# A minibinder against a methylated-DNA–protein-cysteine S-methyltransferase

The binder covered a patch of the Secundilactobacillus methylated-DNA–protein-cysteine S-methyltransferase, a DNA repair protein. The patch centered on a helix bearing small residues between an arginine and a lysine, with loops alongside.

Target sequence: MAQIWYQTHDFGDGEQIVAATDDGIVFIGAPEAGTAELTHFFKTATVRQEATVLIEQAVQQLREYRAGQRQHFDVATMVLAATPFQRQVWRTLTHIPYGQTVSYQQLAAKMNRPSAVRAVASAVAKNPLMEIVACHRVILSTGQTGQYRGGATMKARLLAMEKKA

Starting minibinder, 72 residues: QRRRGDPQTYEEFEEFQRILDEFEELEDEYEARGIKASRRAERAMNKAVDSGSPSEMLEKMQAILEELKRLQ

Here is the predicted structure of the unmutated complex.
């Protein structure tokens, strides 16, 4: 069983959980989703509200990112549970540059899985590390923003912020 | 009709995830039972998740899921 610590912080869209183990940040929550979302992601973990050095580092970097002062995160992260396919999708997301977007079809093609667009979309939606692993940079082939665990308003705000930079 | 912090926006995301999860579960079930899934439904879902307006997307995805359910 993993021990997870968390704090909440409002970066502009409402309170988001920032959660960590001893080894890295494991979860960034949707605005106003509370600990129910965290425990849904990690059903067997013990969770406790407590600031840690890693959480404080992540909170500072998220604040800088939301202020347009940071384009890259370097806080330690950790993926607690994922299929090999999910890990591949989330790793591929990290290669989308700040200020750029790709479609779900393009993401699938980047993985040499052009026929797996539905499966890619499912994995993108399950990204535990919003903002740090930039699933908001994946949009529809039409140019529309599409679904996002943080909500459509937050996704549009992140994309607009990154475009200005 | 989305609003910042609106439970309806979160509900749309949850429905999106639920449809995808059910679709994947049915595909896995059909494969385990030796029932070949319709390639038409798979291609339709691939297109639906990458196109369309938010409201039309969920309606199309649900319709595709219902079509897959009929392949008993």
């Amino acid at each position: 069983m993993a021990q997870i610590w968390y704090q909440t912080h409002d970066f502009g869209d409402g309170e988001q959980i920032v959660a960590a183990t001893d080894d890295g940040i494991v979860f960034i929550g949707a605005p106003e989703a509370g600990t129910a979302e965290l425990t849904h992601f990690f059903k067997t973990a013990t969770v406790r509200q407590e600031a840690t050095v890693l959480i404080e580092q992540a909170v500072q970097q998220l604040r800088e990112y939301r202020a347009g002062q940071r384009q890259h995160f370097d806080v330690a992260t950790m993926v607690l549970a994922a299929t090999p396919f999910q890990r591949q999708v989330w790793r591929t997301l990290t290669h989308i540059p700040y200020g750029q977007t790709v479609s779900y079809q393009q993401l699938a093609a980047k993985m040499n899985r052009p026929s797996a667009v539905r499966a890619v979309a499912s994995a993108v939606a399950k990204n535990p590390l919003m903002e740090i692993v930039a699933c908001h940079r994946v949009i529809l082939s039409t140019g529309q923003t599409g679904q996002y665990r943080g909500g459509a308003t937050m996704k549009a705000r992140l994309l607009a912020m990154e475009k200005k930079a | 009709q989305r609003r910042r912090g609106d439970p309806q926006t979160y509900e749309e995301f949850e429905e999106f995830q639920r449809i995808l999860d059910e679709f994947e579960e049915l595909e896995d079930e059909y494969e385990a039972r030796g029932i070949k899934a319709s390639r038409r439904a798979e291609r339709a879902m691939n297109k639906a998740v990458d196109s369309g307006s938010p409201s039309e997307m969920l309606e199309k995805m649900q319709a595709i899921l219902e079509e897959l359910k009929r392949l008993q």

Binder helix 1 lay across target R118, S122, A125 and K126 and reached the target's Q147–R149 loop. Helix 2 met target S115, V117, R118 and S141, while helix 3 touched target L140. All structures and binding outcomes here were computed, not measured. Each candidate carried two binder substitutions, made on the best design so far, called the working design.

## 1. F16W/V49A

The predicted call on F16W/V49A was greatly reduced binding. F16 in helix 1 had rested against target Q147, and V49 in helix 2 against target V117 and A121. The candidate could not be placed reliably. Tryptophan may have crowded one site, or alanine underfilled the other.

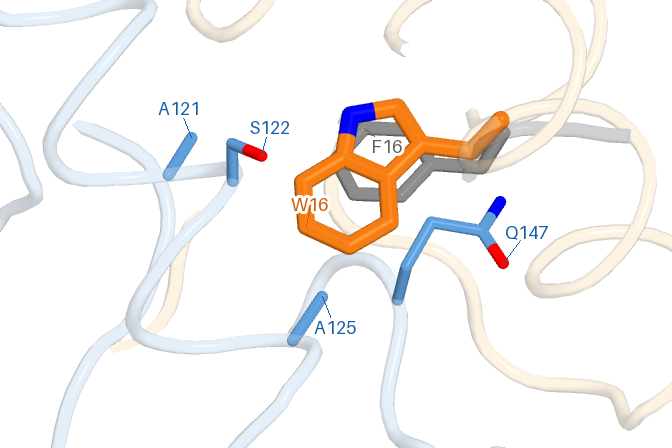
F16W laid onto the earlier pose, with the old side chain gray, the new one orange, and target A121, S122, A125 and Q147 blue. The close-ups each come from a single predicted structure, whose polar contacts are dashed; the text follows the consensus of the predictions, so the two can differ.

## 2. D50Y/L58Y

Relative to the working design, D50Y/L58Y probably bound far worse. D50 in helix 2 had hydrogen-bonded to target S141 and the Y104 backbone; L58 in helix 3 had no stable target contact. No dependable pose emerged. A bulky ring plausibly could not replace a small carboxylate, though L58Y may also have disturbed the fold.

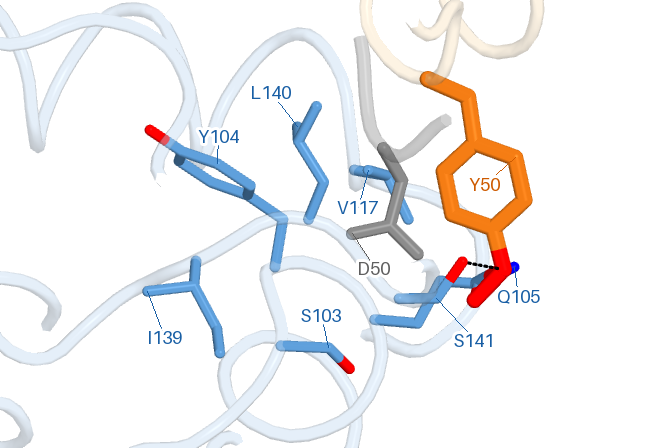
D50Y with target Y104, L140 and S141.

## 3. F16S/F23W

The bottom line on F16S/F23W was poorer predicted binding. In helix 1, S16 hydrogen-bonded to target Q147 where phenylalanine had packed, and W23 lay against target R118 as F23 had. New contacts elsewhere, including a hydrogen bond from binder E24 to target S122, apparently did not offset the missing ring at 16 or the larger one at 23.

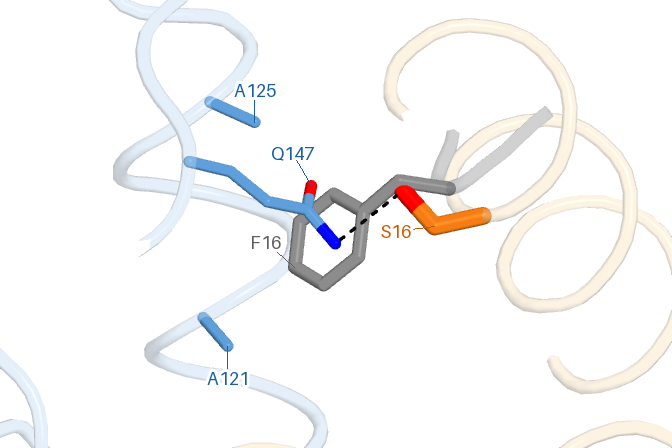
F16S with target A121, A125 and Q147.

## 4. M45K/M57A

After M45K/M57A, the binder was expected to bind much more loosely. M45 in helix 2 had leaned on target R118, and M57 in helix 3 on target L140. The new placement was uncertain. Lysine may have repelled the arginine, while alanine may have given up useful hydrophobic packing.

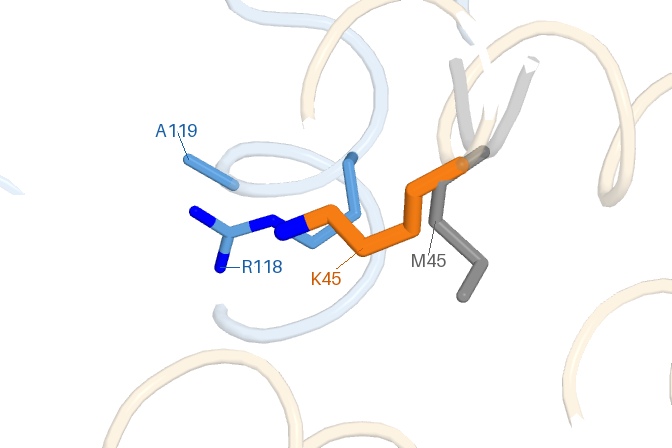
M45K laid onto the earlier pose, with target R118 and A119.

## 5. L20N/R40E

For L20N/R40E, the prediction was enhanced binding, and this became the working design. L20 in helix 1 had packed against target R118 and S122; N20 kept both contacts and added a hydrogen bond to the arginine. An amide plausibly suited these polar neighbors. Position 40 in helix 2 had no lasting target contact before or after, but its charge reversal may have contributed. The pose shifted, bringing binder F16 onto target A121 and S122.

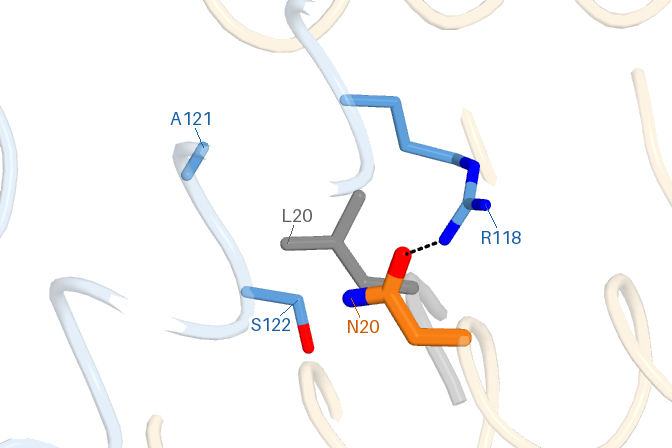
L20N with target R118, A121 and S122.

## 6. Q17V/P54A

Compared with the working design, Q17V/P54A was predicted to bind worse. Q17 in helix 1 had hydrogen-bonded to target S122 and lain against K126, which V17 only grazed. In helix 3, A54 retained little of proline's contact with target Q147. The binder also moved, and the cost could not be assigned to either substitution alone.

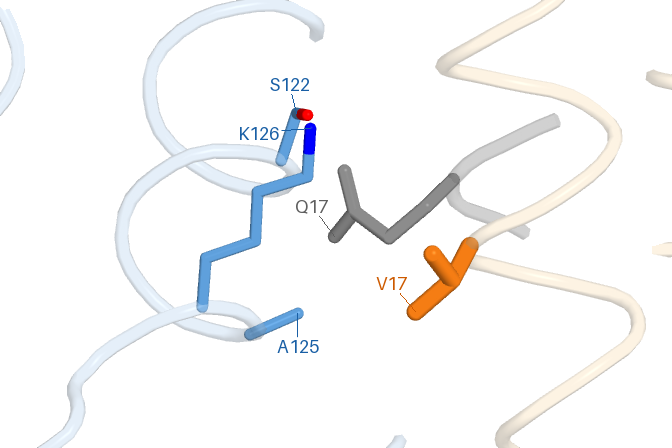
Q17V with target S122, A125 and K126.

## 7. F13Y/Q17V

The computed verdict on F13Y/Q17V was improved binding, and both helix 1 substitutions were carried forward. Y13 kept phenylalanine's packing against target A125 and R149, left target F41, and added a hydrogen bond to the A125 backbone. V17 again gave up the bonds to target S122. In a shifted pose, binder Q8 reached target Q147 and the Y148 backbone, and binder Y10 met target A30. Since Q17V also appeared in the previous candidate, tyrosine's hydroxyl was a plausible contributor, although it was never tested alone.

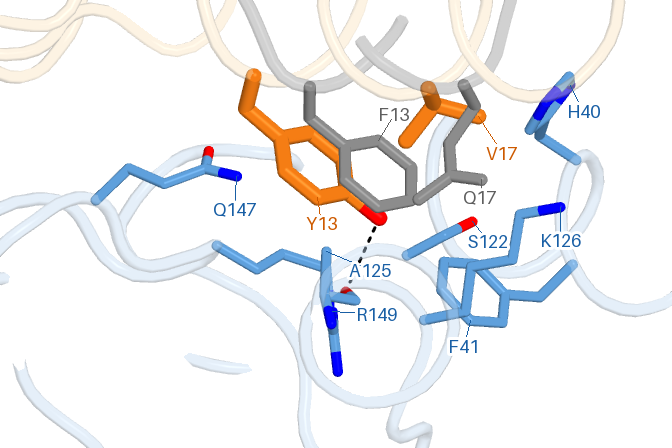
F13Y/Q17V with target F41, S122, A125, K126 and R149.

## 8. Q1S/R2L

After Q1S/R2L, modelled binding was looser. In the binder's N-terminal loop, R2 had rested on target E32, whereas L2 found no lasting partner; position 1 had none either way. The pose shifted, and binder Q8 left target Q147 and Y148. A positive charge near the glutamate may have helped hold this loop.

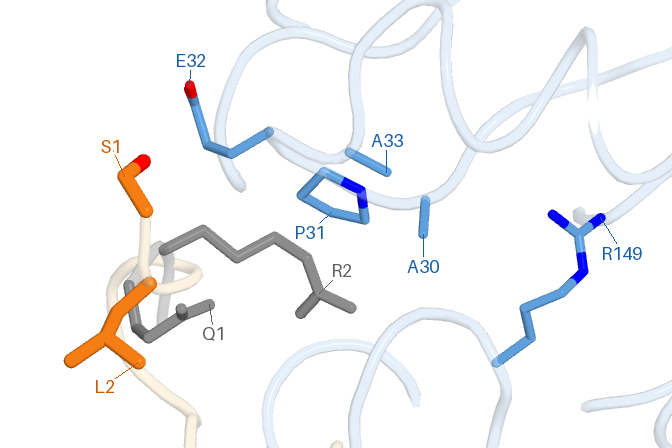
Q1S/R2L with target P31, E32 and A33.

## 9. Y13V/E27A

The predicted call on Y13V/E27A was reduced binding. In helix 1, V13 touched target Q147 and R149 but lost tyrosine's packing and hydrogen bond at target A125. A27 lost glutamate's salt bridge to target R118. Both replacements were short and nonpolar, and either loss could have explained the decline.

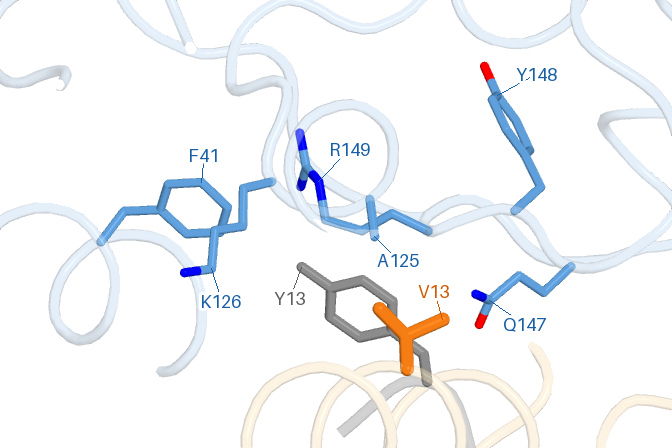
Y13V with target A125, Q147 and R149.

## 10. V17P/D21E

Relative to the working design, V17P/D21E was expected to bind far worse. P17 lost valine's faint contact with target K126, while E21 preserved aspartate's salt bridge to it. Binder Y10 lost a hydrogen bond to target E37, but the contacts hardly explained so large a drop. Proline, lacking a backbone NH, may have destabilized helix 1.

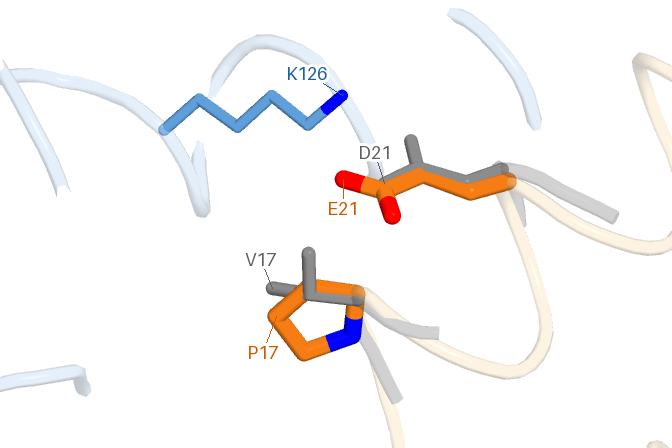
V17P/D21E with target K126.

## 11. Y13W/E27Q

The bottom line on Y13W/E27Q was essentially unaffected predicted binding, so the working design stayed. In helix 1, W13 kept tyrosine's contacts, including the hydrogen bond to the target A125 backbone, and added target F41 and Y148. Neutral Q27 only brushed target R118, losing the salt bridge. A gain may have balanced a loss, or neither mattered much.

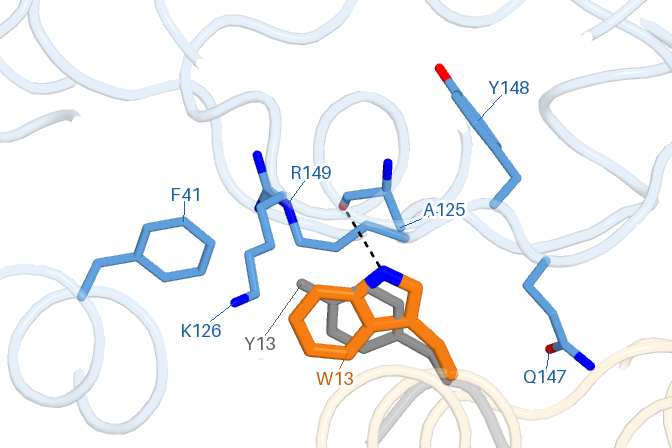
Y13W with target F41, A125, Y148 and R149.

## 12. V17F/S51H

After V17F/S51H, the binder was predicted to bind much more loosely. In helix 1, F17 packed against target A125 and K126, where valine had only skimmed the lysine. Loop residue 51 exchanged a faint touch on target L140 for packing against T142. These added contacts did not explain the result; the extra bulk may have displaced binder Y10, which lost its packing on target A30 and its hydrogen bond to E37.

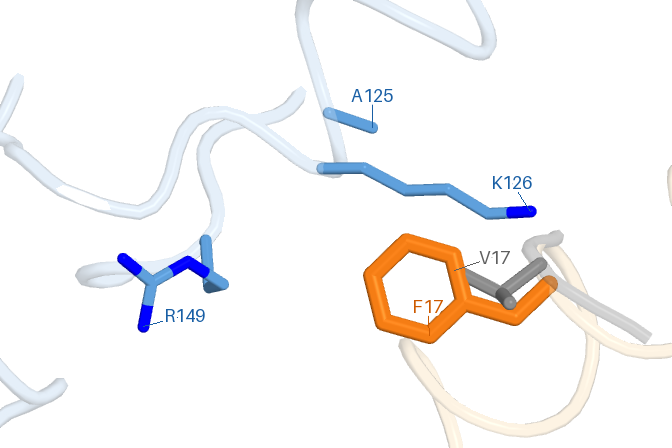
V17F with target A125, K126 and R149.

## 13. F16K/D50F

For F16K/D50F, the prediction was sharply reduced binding. F16 in helix 1 had covered target A121, S122, A125 and Q147, and D50 in helix 2 had hydrogen-bonded to target S141. No convincing complex resulted. Lysine may have suited the alanine patch poorly, and phenylalanine offered no polar group for the serine.

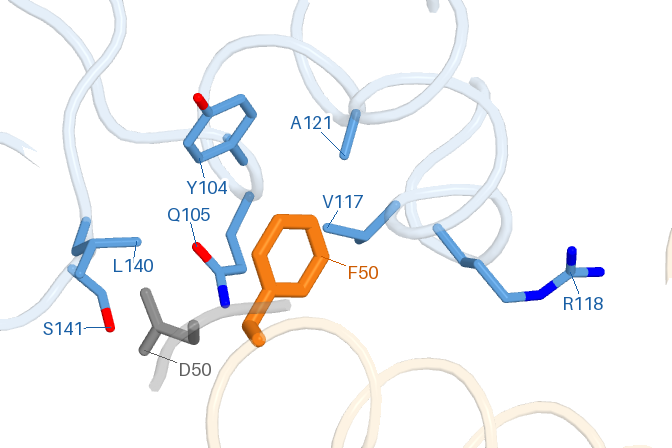
D50F with target Y104, V117, L140 and S141.

## 14. N20Y/N46Y

Against the working design, N20Y/N46Y was computed to bind far worse. N20 in helix 1 had hydrogen-bonded to target R118, and N46 in helix 2 to the backbone of target S115, V117 and R118. The tyrosines' contacts could not be established, but their rings were probably too large for sites that had held compact amides.

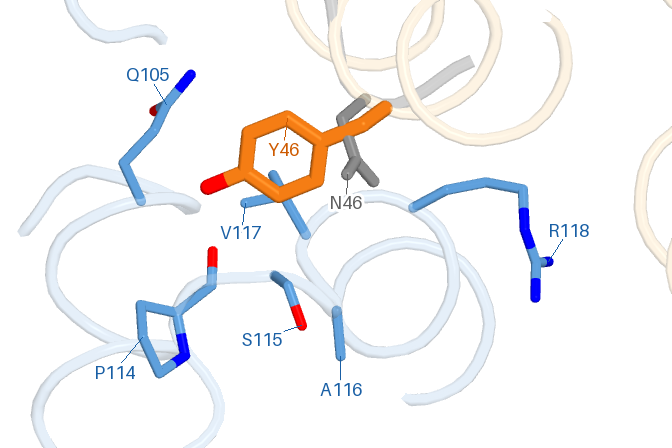
N46Y laid onto the earlier pose, with target S115, V117 and R118.

## 15. R2K/F16V

The verdict on R2K/F16V was much poorer predicted binding. In the N-terminal loop, K2 kept arginine's charge but lost target E32. In helix 1, V16 retained target Q147 but lost A121, S122 and A125, and the pose shifted. Valine probably could not span the surface the ring had covered, though arginine's reach may also have mattered.

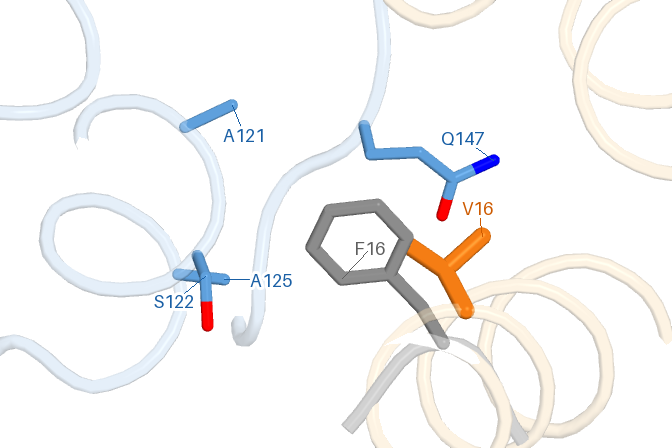
F16V with target A121, S122, A125 and Q147.

## 16. F23R/N46M

After F23R/N46M, modelled binding was much looser. F23 in helix 1 had lain against target R118, and N46 in helix 2 had hydrogen-bonded to the nearby target backbone. No trustworthy pose was found. The new arginine may have repelled target R118, and methionine lacked the amide that made those bonds.

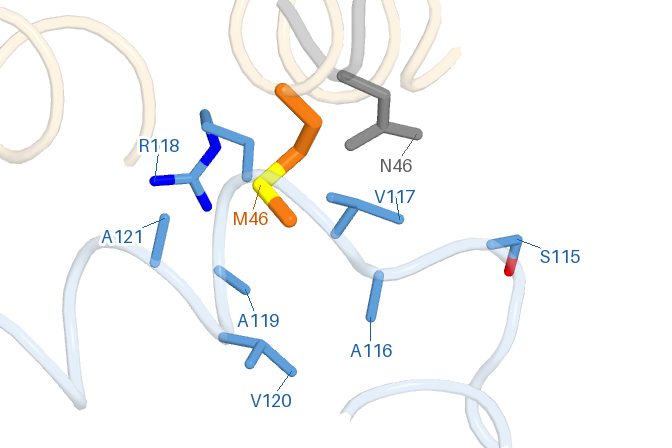
N46M laid onto the earlier pose, with target S115, V117 and R118.

## The final design and what the target favored

The best predicted design was candidate 7, carrying F13Y/Q17V/L20N/R40E. It was expected to bind better than the start, and its interface was modelled with confidence.

Final sequence: QRRRGDPQTYEEYEEFVRINDEFEELEDEYEARGIKASREAERAMNKAVDSGSPSEMLEKMQAILEELKRLQ

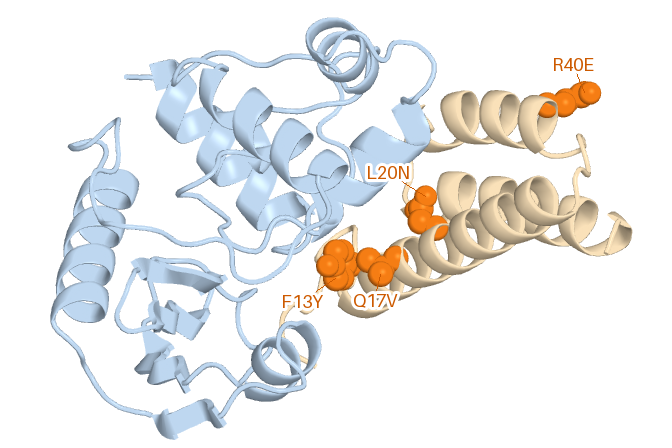
The final complex, with the target pale blue, the binder pale orange and the side chains that differ from the start as orange spheres.

Because substitutions came in pairs, preferences at single positions remained inferences. The predictions favored surrounding target R118 with the binder's acidic E24, E27 and E42, nonpolar F23, M45 and V49, and an amide at 20. They also favored compact hydrogen-bonding side chains in helix 2: N46 for the target backbone around V117, and D50 for target S141.

In helix 1, they favored phenylalanine at 16, over target A121 and A125, and an aromatic hydrogen-bond donor at 13, tyrosine or perhaps tryptophan. An acid at binder position 21 paired with target K126, and arginine at 2 reached target E32.

The predictions argued against bulky replacements at binder positions 46 and 50, added positive charge beside target R118, proline within helix 1, and shrinking the binder's rings at 13 and 16.